# Designing a nanobody against ribosomal protein L17

The target is L17, a protein of the large (50S) ribosomal subunit, from Saganbacteria.

Target sequence: MRHKRKLKKLGRPTDQRLALLRDGVLALIKYGKIKTTVTRAKEIRKMAEKLLTLGKKGTVASRREAYKKLGDRDSVGKLFEIASRFAERNGGFTRQTKIGVRRGDAVAIASIEFVD

The site is a mostly helical surface running from target G55 to E88, with D116 nearby. The binder is a 125-residue nanobody.

Starting sequence: EVQLVESGGGLVQPGGSLRLSCAASGVTGDILWMGWFRQAPGKGREFVATHANFDGKDRTNYADSVKGRFTISRDNAGNSVYLQMNSLRAEDTAVYYCLFVVQDRENPDSSKRYWGQGTQVTVSS

Predicted starting complex, target first:
Amino acid sequence: MRHKRKLKKLGRPTDQRLALLRDGVLALIKYGKIKTTVTRAKEIRKMAEKLLTLGKKGTVASRREAYKKLGDRDSVGKLFEIASRFAERNGGFTRQTKIGVRRGDAVAIASIEFVD
Amino acid sequence: EVQLVESGGGLVQPGGSLRLSCAASGVTGDILWMGWFRQAPGKGREFVATHANFDGKDRTNYADSVKGRFTISRDNAGNSVYLQMNSLRAEDTAVYYCLFVVQDRENPDSSKRYWGQGTQVTVSS
Repeated sequence: MRHKRKLKKLGRPTDQRLALLRDGVLALIKYGKIKTTVTRAKEIRKMAEKLLTLGKKGTVASRREAYKKLGDRDSVGKLFEIASRFAERNGGFTRQTKIGVRRGDAVAIASIEFVD
Repeated sequence: EVQLVESGGGLVQPGGSLRLSCAASGVTGDILWMGWFRQAPGKGREFVATHANFDGKDRTNYADSVKGRFTISRDNAGNSVYLQMNSLRAEDTAVYYCLFVVQDRENPDSSKRYWGQGTQVTVSS
């Protein structure tokens, strides 16, 4: 009763936003390329780029940190596999391309993919 | 202390094969992953292939341009890495570098990268 009302802050829009971002990043890792709104693409890229920097280290500590963010062991393994491709690159691991607007609401759509 | 020596490069005709070797000495930490990168004249160093053991599973990754033609492998002791290159093409011409990424023994949150000096592969008629 007493402290439960302060715990109601759990489930805020911030928590929902983080879950959506995580799901977007998981899809990017799994498929290598995704389509989403331009706004979501920016957020997904930001998180993915941070995770790839962790993956370049390759350490057990880096795996644990990535697992905290992704929640899926196979996705962490795939992330680290992808990160090994970028040993010579510091940042800029992804590319965003505007590809049009979604019918119905005309929201701008972009694709995200890993660079070569 | 850590030294990587590449070998096995040379001149080969298109369609031919080469096997590159990279031997590491002086490694004092766990090897986290290994790989091959290449650099053509006037270009940056590009990814070719990597090999890692992750959670007891071997994971390999290849650049799209070499998939199906190149195979990365390692020896039982884990201090050597190999690149079998089949069906070679002129665009495979480059200096090939091996990479070992090694756990930092004194700082478990970090790793160290070691590069070889390179071995020339030339594919020409």

Every structure and outcome here comes from computation, and nothing was measured. Residues are numbered sequentially along each chain, not by an antibody scheme. All mutations are in the binder, and each mutant is made from, and compared with, the best design so far.

## CDR1 and CDR2 against the helices

Problem: What does W33->E/R59->K, in CDR1 and CDR2, do to the starting design?

Solution: It ranks far lower, with no reliable model of the complex. W33 lay against target S84, while R59 formed a salt bridge with target D74 and covered G77. Losing the ring or shortening the basic side chain could each be responsible.

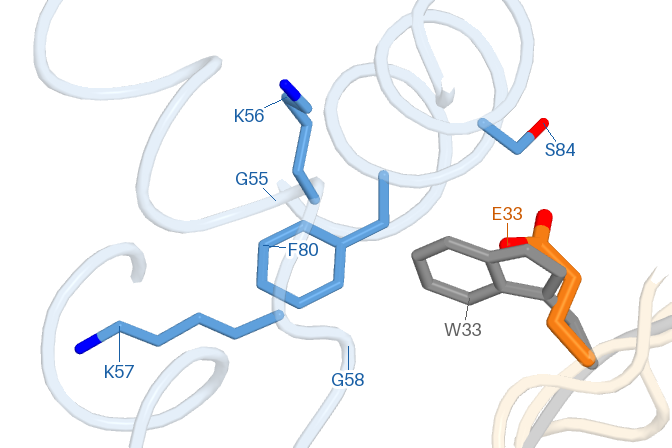
W33->E, overlaid on the earlier pose near target K56, F80 and S84, with the old side chain gray, the new one orange and target residues blue. Each close-up shows one of several predicted models, with close polar atoms joined by dashes; the text follows the consensus of the predictions, so the two can differ.

Problem: How does F54->W, in CDR2, fare?

Solution: Predicted affinity is essentially unchanged, so the starting design stays. F54 rested on target R63, V76, G77 and F80. The larger tryptophan keeps only R63 and F80, while binder R59 gains a salt bridge to target E81.

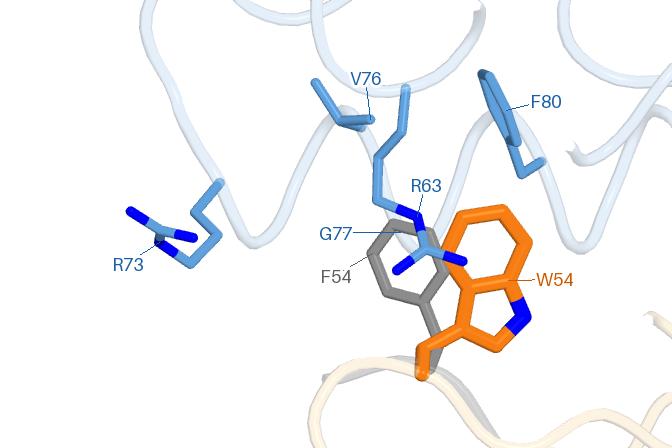
F54->W beside target R63, V76, G77 and F80.

Problem: What about A52->Q/F54->W/R113->K, spanning CDR2 and CDR3?

Solution: Predicted affinity increases, and this becomes the best design so far. Where alanine made no lasting contact, Q52 lies on target F80 and hydrogen-bonds to its backbone. W54 covers everything F54 did, K113 preserves the bond to the target A87 backbone while easing away from positive K56, and binder W33 gains a bond to the K56 backbone. Since F54->W alone was neutral, the gain probably needs at least one of the other mutations.

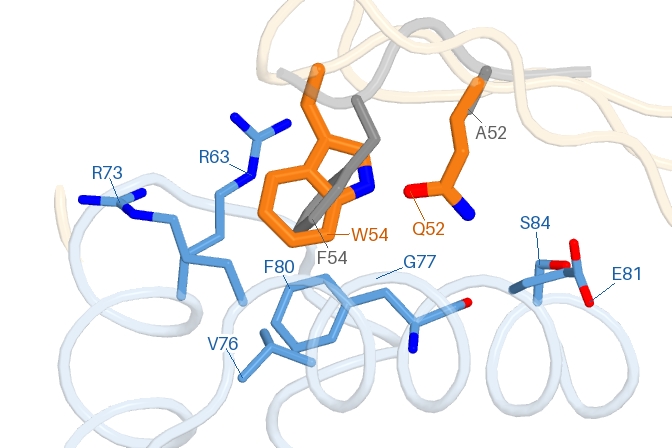
F54->W and A52->Q near target R63, V76, G77, F80 and S84.

## The CDRs around target K57 and F80

Problem: How does R59->N/V101->W/D109->S, in CDR2 and CDR3, compare?

Solution: It ranks much lower, and no dependable pose emerges. Asparagine cannot replace the R59 salt bridge to target D74. V101 only grazed target K56 and K57, where tryptophan may not fit, and D109 made a backbone hydrogen bond to target K57. Their separate effects are unknown.

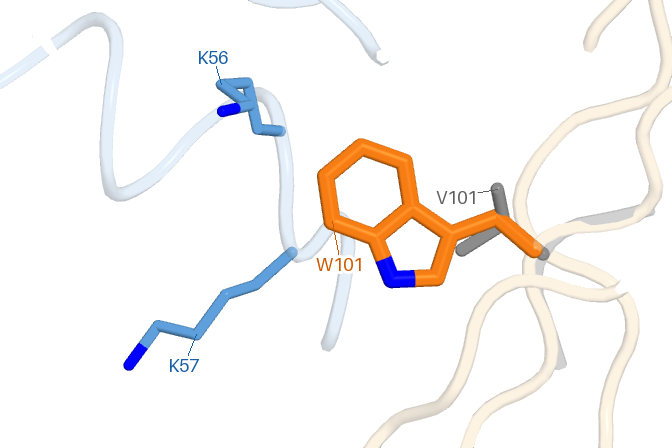
V101->W, overlaid on the earlier pose beside target K56 and K57.

Problem: What follows from L32->N/W33->Y/W54->E, in CDR1 and CDR2?

Solution: The mutant ranks far lower and cannot be placed with confidence. L32 touched target G58 and T59, W33 engaged K56 and S84, and W54 covered the patch around V76 and F80. A charge on that largely nonpolar patch is a plausible cost, though no mutation is isolated.

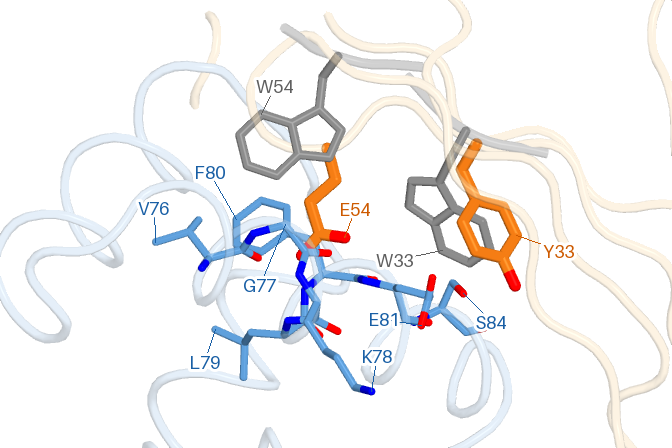
W33->Y and W54->E, overlaid on the earlier pose near target V76, G77, F80 and S84.

Problem: How does CDR2 respond to Q52->R/N53->W/W54->D?

Solution: Predicted affinity decreases. R52 keeps glutamine's contacts with target F80 and adds hydrogen bonds to G55 and S84, but sits near positive R63. Position 53 stays out of steady contact. D54 pairs with target R63 but abandons V76, G77 and F80, and the salt bridge from binder K57 to target D74 disappears. The new polar contacts apparently do not repay these losses.

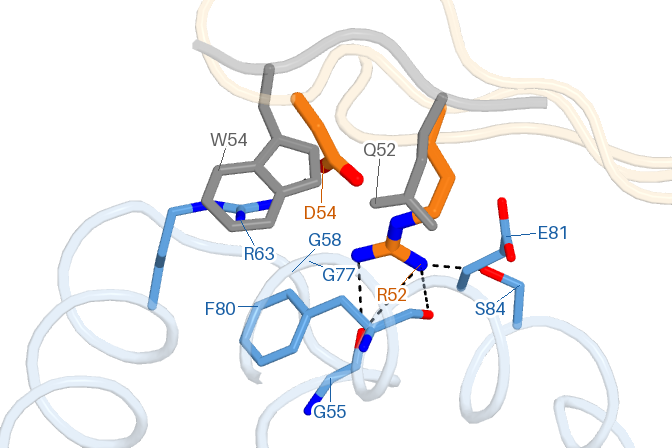
Q52->R and W54->D near target G55, R63, F80 and S84.

Problem: What is the effect of L32->H/Q52->P, in CDR1 and CDR2?

Solution: Predicted affinity falls sharply. H32 retains leucine's contacts with target G58 and T59 and adds a backbone bond to G58. Proline, which has no hydrogen-bond donor, loses glutamine's hold on target F80 and only brushes E81 and S84. Binder W33 also loses its bond to target K56. Proline is the likelier cause, but is not tested alone.

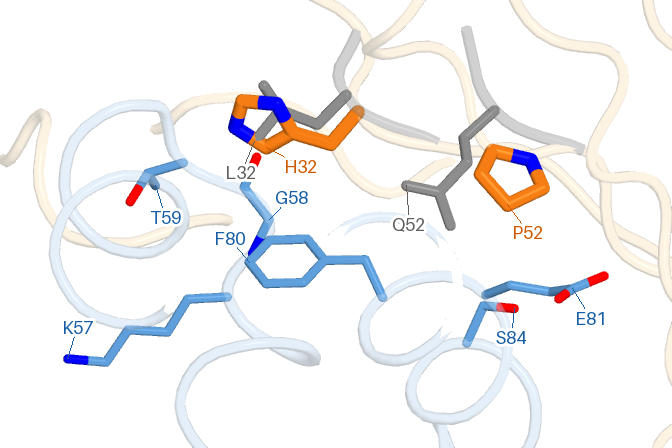
L32->H and Q52->P near target G58, T59, F80 and S84.

Problem: Where does R59->H/D109->P/S111->K, in CDR2 and CDR3, rank?

Solution: It ranks far lower, without a trustworthy pose. Histidine is shorter and usually neutral, a poor substitute for arginine at target D74. D109 and S111 both hydrogen-bonded to target K57, so proline may distort their loop, and lysine brings a like charge toward that residue.

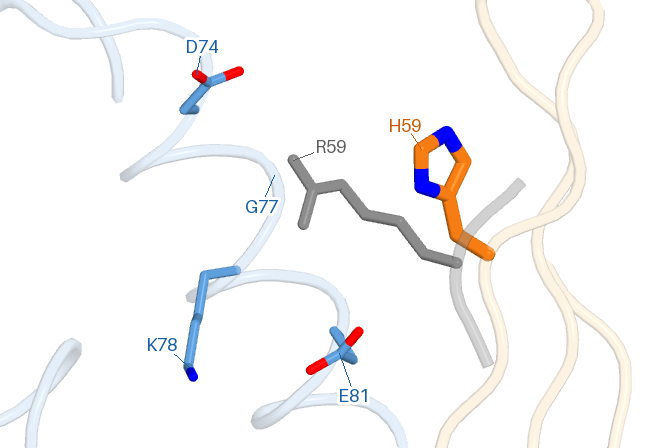
R59->H, overlaid on the earlier pose near target D74, G77, K78 and E81.

## Side chains facing target T59, R63 and D74

Problem: What happens with L32->A, in CDR1?

Solution: The mutation is predicted to stabilize the complex and is carried forward. Alanine still touches target G58 but leaves T59, while binder Q103 gains a hydrogen bond to the target V60 backbone. The smaller side chain may let CDR3 settle differently.

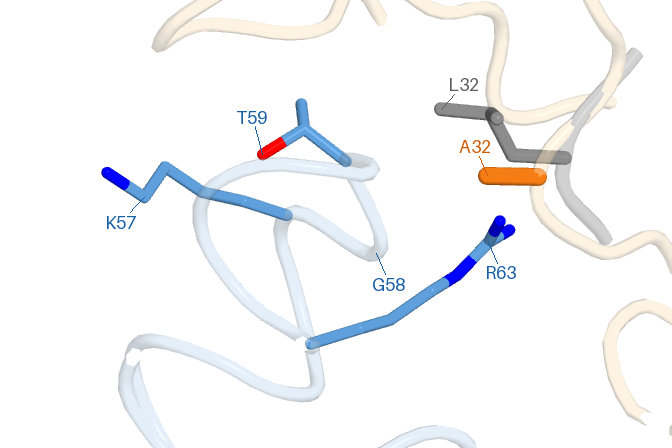
L32->A beside target G58 and T59.

Problem: How does W54->Y, in CDR2, compare?

Solution: Predicted affinity is lower. Tyrosine keeps target R63 but loses V76, G77 and F80, despite new links from binder Q52 to target R63 and binder D55 to target R73. Phenylalanine and tryptophan can both cover this patch, so the polar hydroxyl may be what fits poorly.

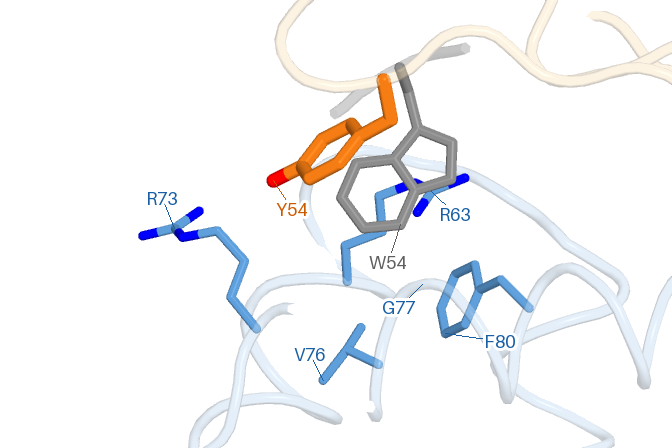
W54->Y near target R63, V76, G77 and F80.

Problem: What does R59->L do in CDR2?

Solution: It is predicted to destabilize the complex greatly. Leucine cannot pair with target D74 and hardly reaches G77. Binder K57 also loses its bridge to D74, and Q52 its packing on target F80. This single mutation suggests that arginine's reach and charge help position the whole loop, consistent with the mutants carrying lysine, asparagine or histidine here.

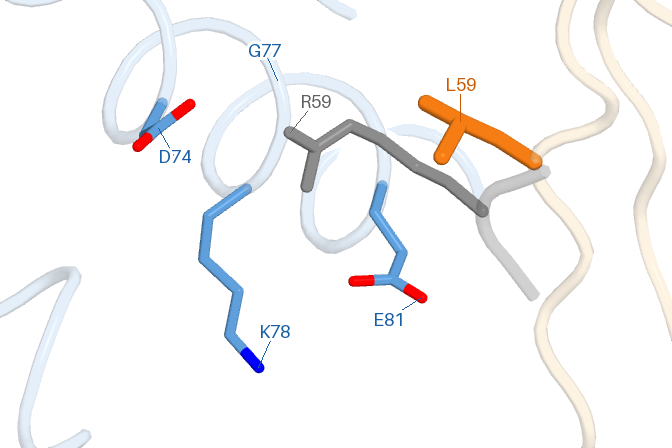
R59->L near target D74, G77 and E81.

## The loops and framework across the site

Problem: How does A32->E/K57->R/Q103->I, with a mutation in each CDR, fare?

Solution: It ranks much lower and yields no credible pose. A32 touched target G58, binder K57 paired with target D74, and Q103 lay on target T59 and bonded to the V60 backbone. Isoleucine's side chain cannot make that bond, but any of these mutations may contribute.

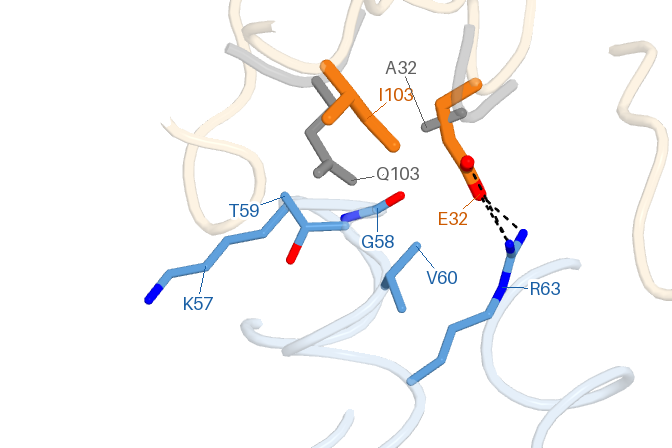
Q103->I and A32->E near target G58, T59 and V60.

Problem: What comes of W33->D/T50->Y/K57->R, in CDR1 and CDR2?

Solution: Predicted affinity drops steeply, and the binder shifts. D33 trades tryptophan's contacts with target K56, S84 and A87 for a salt bridge to R63. Y50 lies on target E81 and S84 without threonine's hydrogen bond, and binder R57 does not pair with target D74. Framework residues F37 and R45 leave target A87 and E88, respectively. The bulk at position 50 may help displace the binder.

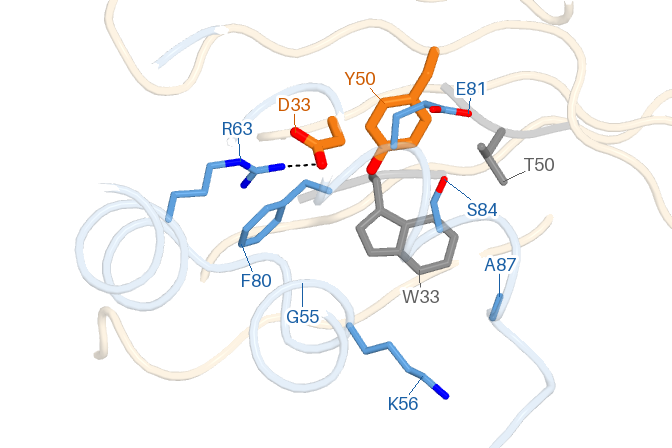
W33->D and T50->Y near target K56, R63, E81 and S84.

Problem: What about D55->Y/L99->A/Q103->F, in CDR2 and CDR3?

Solution: The mutant ranks far lower. Y55 packs on target R73 in place of a backbone hydrogen bond, and A99 gives up a glancing contact with target A87. F103 spreads over target G58, T59, V60 and R63 but loses glutamine's bond to V60. Binder W33 and R59 lose their polar links to target K56 and D74, which may outweigh the added packing.

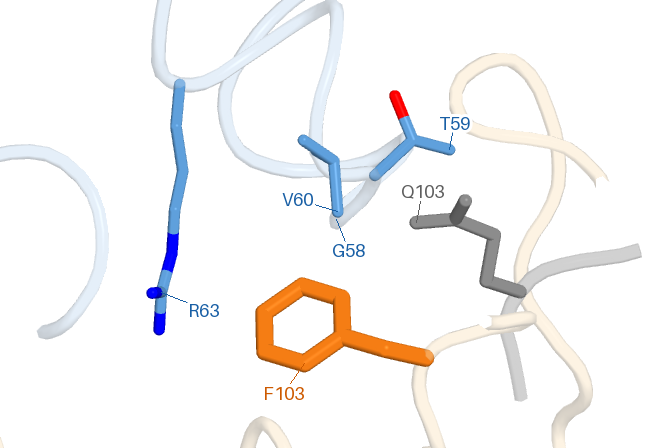
Q103->F near target G58, T59, V60 and R63.

## CDR1 and CDR3 near target K56 and A87

Problem: How does A32->L/W33->Y, in CDR1, compare?

Solution: Predicted affinity increases, and both mutations are kept. L32 regains target T59, although binder Q103 loses its bond to V60. Y33 keeps the bond to the target K56 backbone and the contact with S84, and packs on K56 instead of A87. Only Y33 separates this mutant from the design that L32->A outranked, which points to tyrosine as the useful mutation. Its earlier poor showing therefore probably reflects L32->N or W54->E.

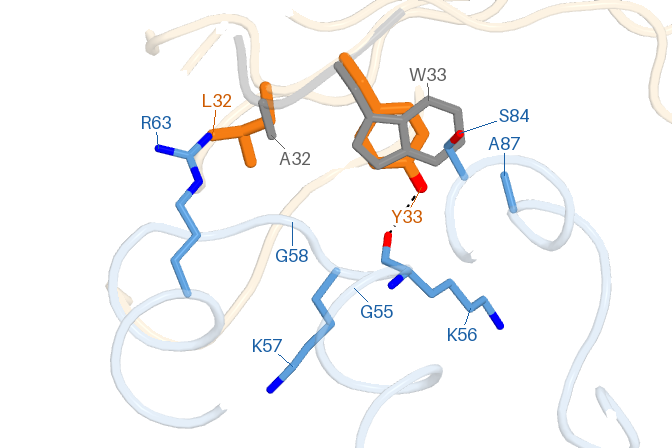
W33->Y and A32->L near target K56, G58, S84 and A87.

Problem: What does L99->F do at the base of CDR3?

Solution: Predicted affinity decreases. Phenylalanine packs on target A87, which leucine only skimmed. However, binder K57 and R59 both lose their bridges to target D74, and Q52 stops packing on target F80. Extra bulk at this edge may tilt CDR2 away from its partners.

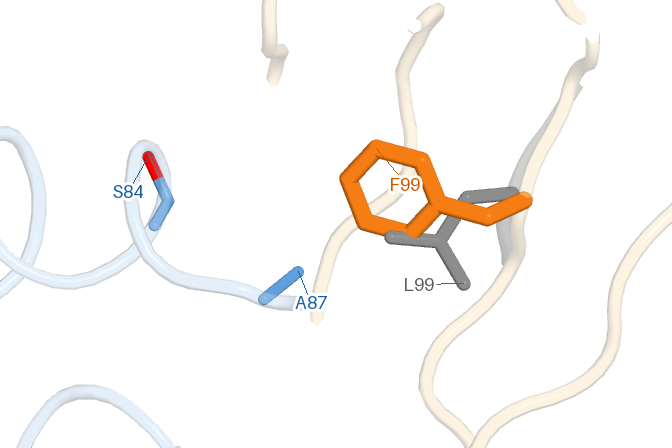
L99->F beside target S84 and A87.

Problem: How does CDR1 respond to L32->I/Y33->R?

Solution: The pair is predicted to destabilize the complex. I32 keeps target G58 but loses T59. R33 bonds to the backbones of target G55 and K56 and still touches S84, but no longer packs on K56. Binder K57 loses target D74, and Q52 its packing on F80. A positive charge may suit this lysine-rich stretch less than a ring does, though the mutations are not separated.

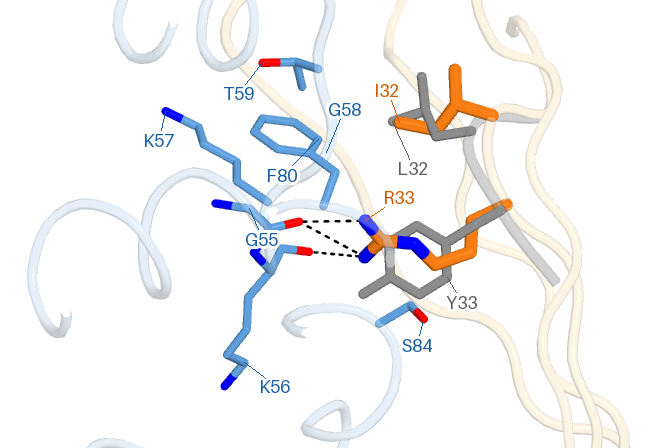
Y33->R and L32->I near target G55, K56, G58, T59 and S84.

## What the target wants

The best design overall carries W33->Y/A52->Q/F54->W/R113->K. It ranks far higher than the start, with a confidently predicted interface.

Final sequence: EVQLVESGGGLVQPGGSLRLSCAASGVTGDILYMGWFRQAPGKGREFVATHQNWDGKDRTNYADSVKGRFTISRDNAGNSVYLQMNSLRAEDTAVYYCLFVVQDRENPDSSKKYWGQGTQVTVSS

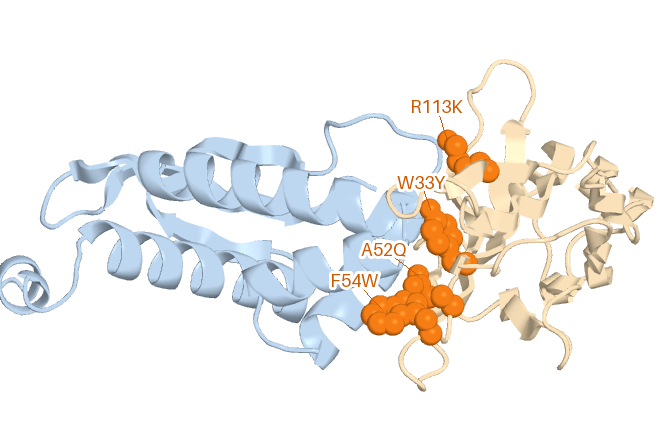
The final complex, with the target pale blue, the binder pale orange and side chains that differ from the start as orange spheres.

The predictions favor an interface centered on CDR2. Binder R59 supplies a long, positive side chain for target D74 and E81, joined at D74 by binder K57. Position 54 suits tryptophan or phenylalanine over target R63, V76, G77 and F80. Glutamine at 52 reaches the target F80 backbone, and a small threonine at 50 bonds to S84.

In CDR1, they favor tyrosine at 33 against target K56 and S84, with leucine or alanine tolerated at 32. Binder D109 and S111 hold target K57, K113 reaches the A87 backbone, and framework F37, F47 and N61 meet the target from E81 to E88.

The single mutations argue against leucine at 59, tyrosine at 54 and phenylalanine at 99. Acidic residues at 33 or 54, proline at 52 and arginine at 57 also look unfavorable, though only in combinations. Above all, the predictions discourage adding local contacts at the expense of those with target D74 and F80.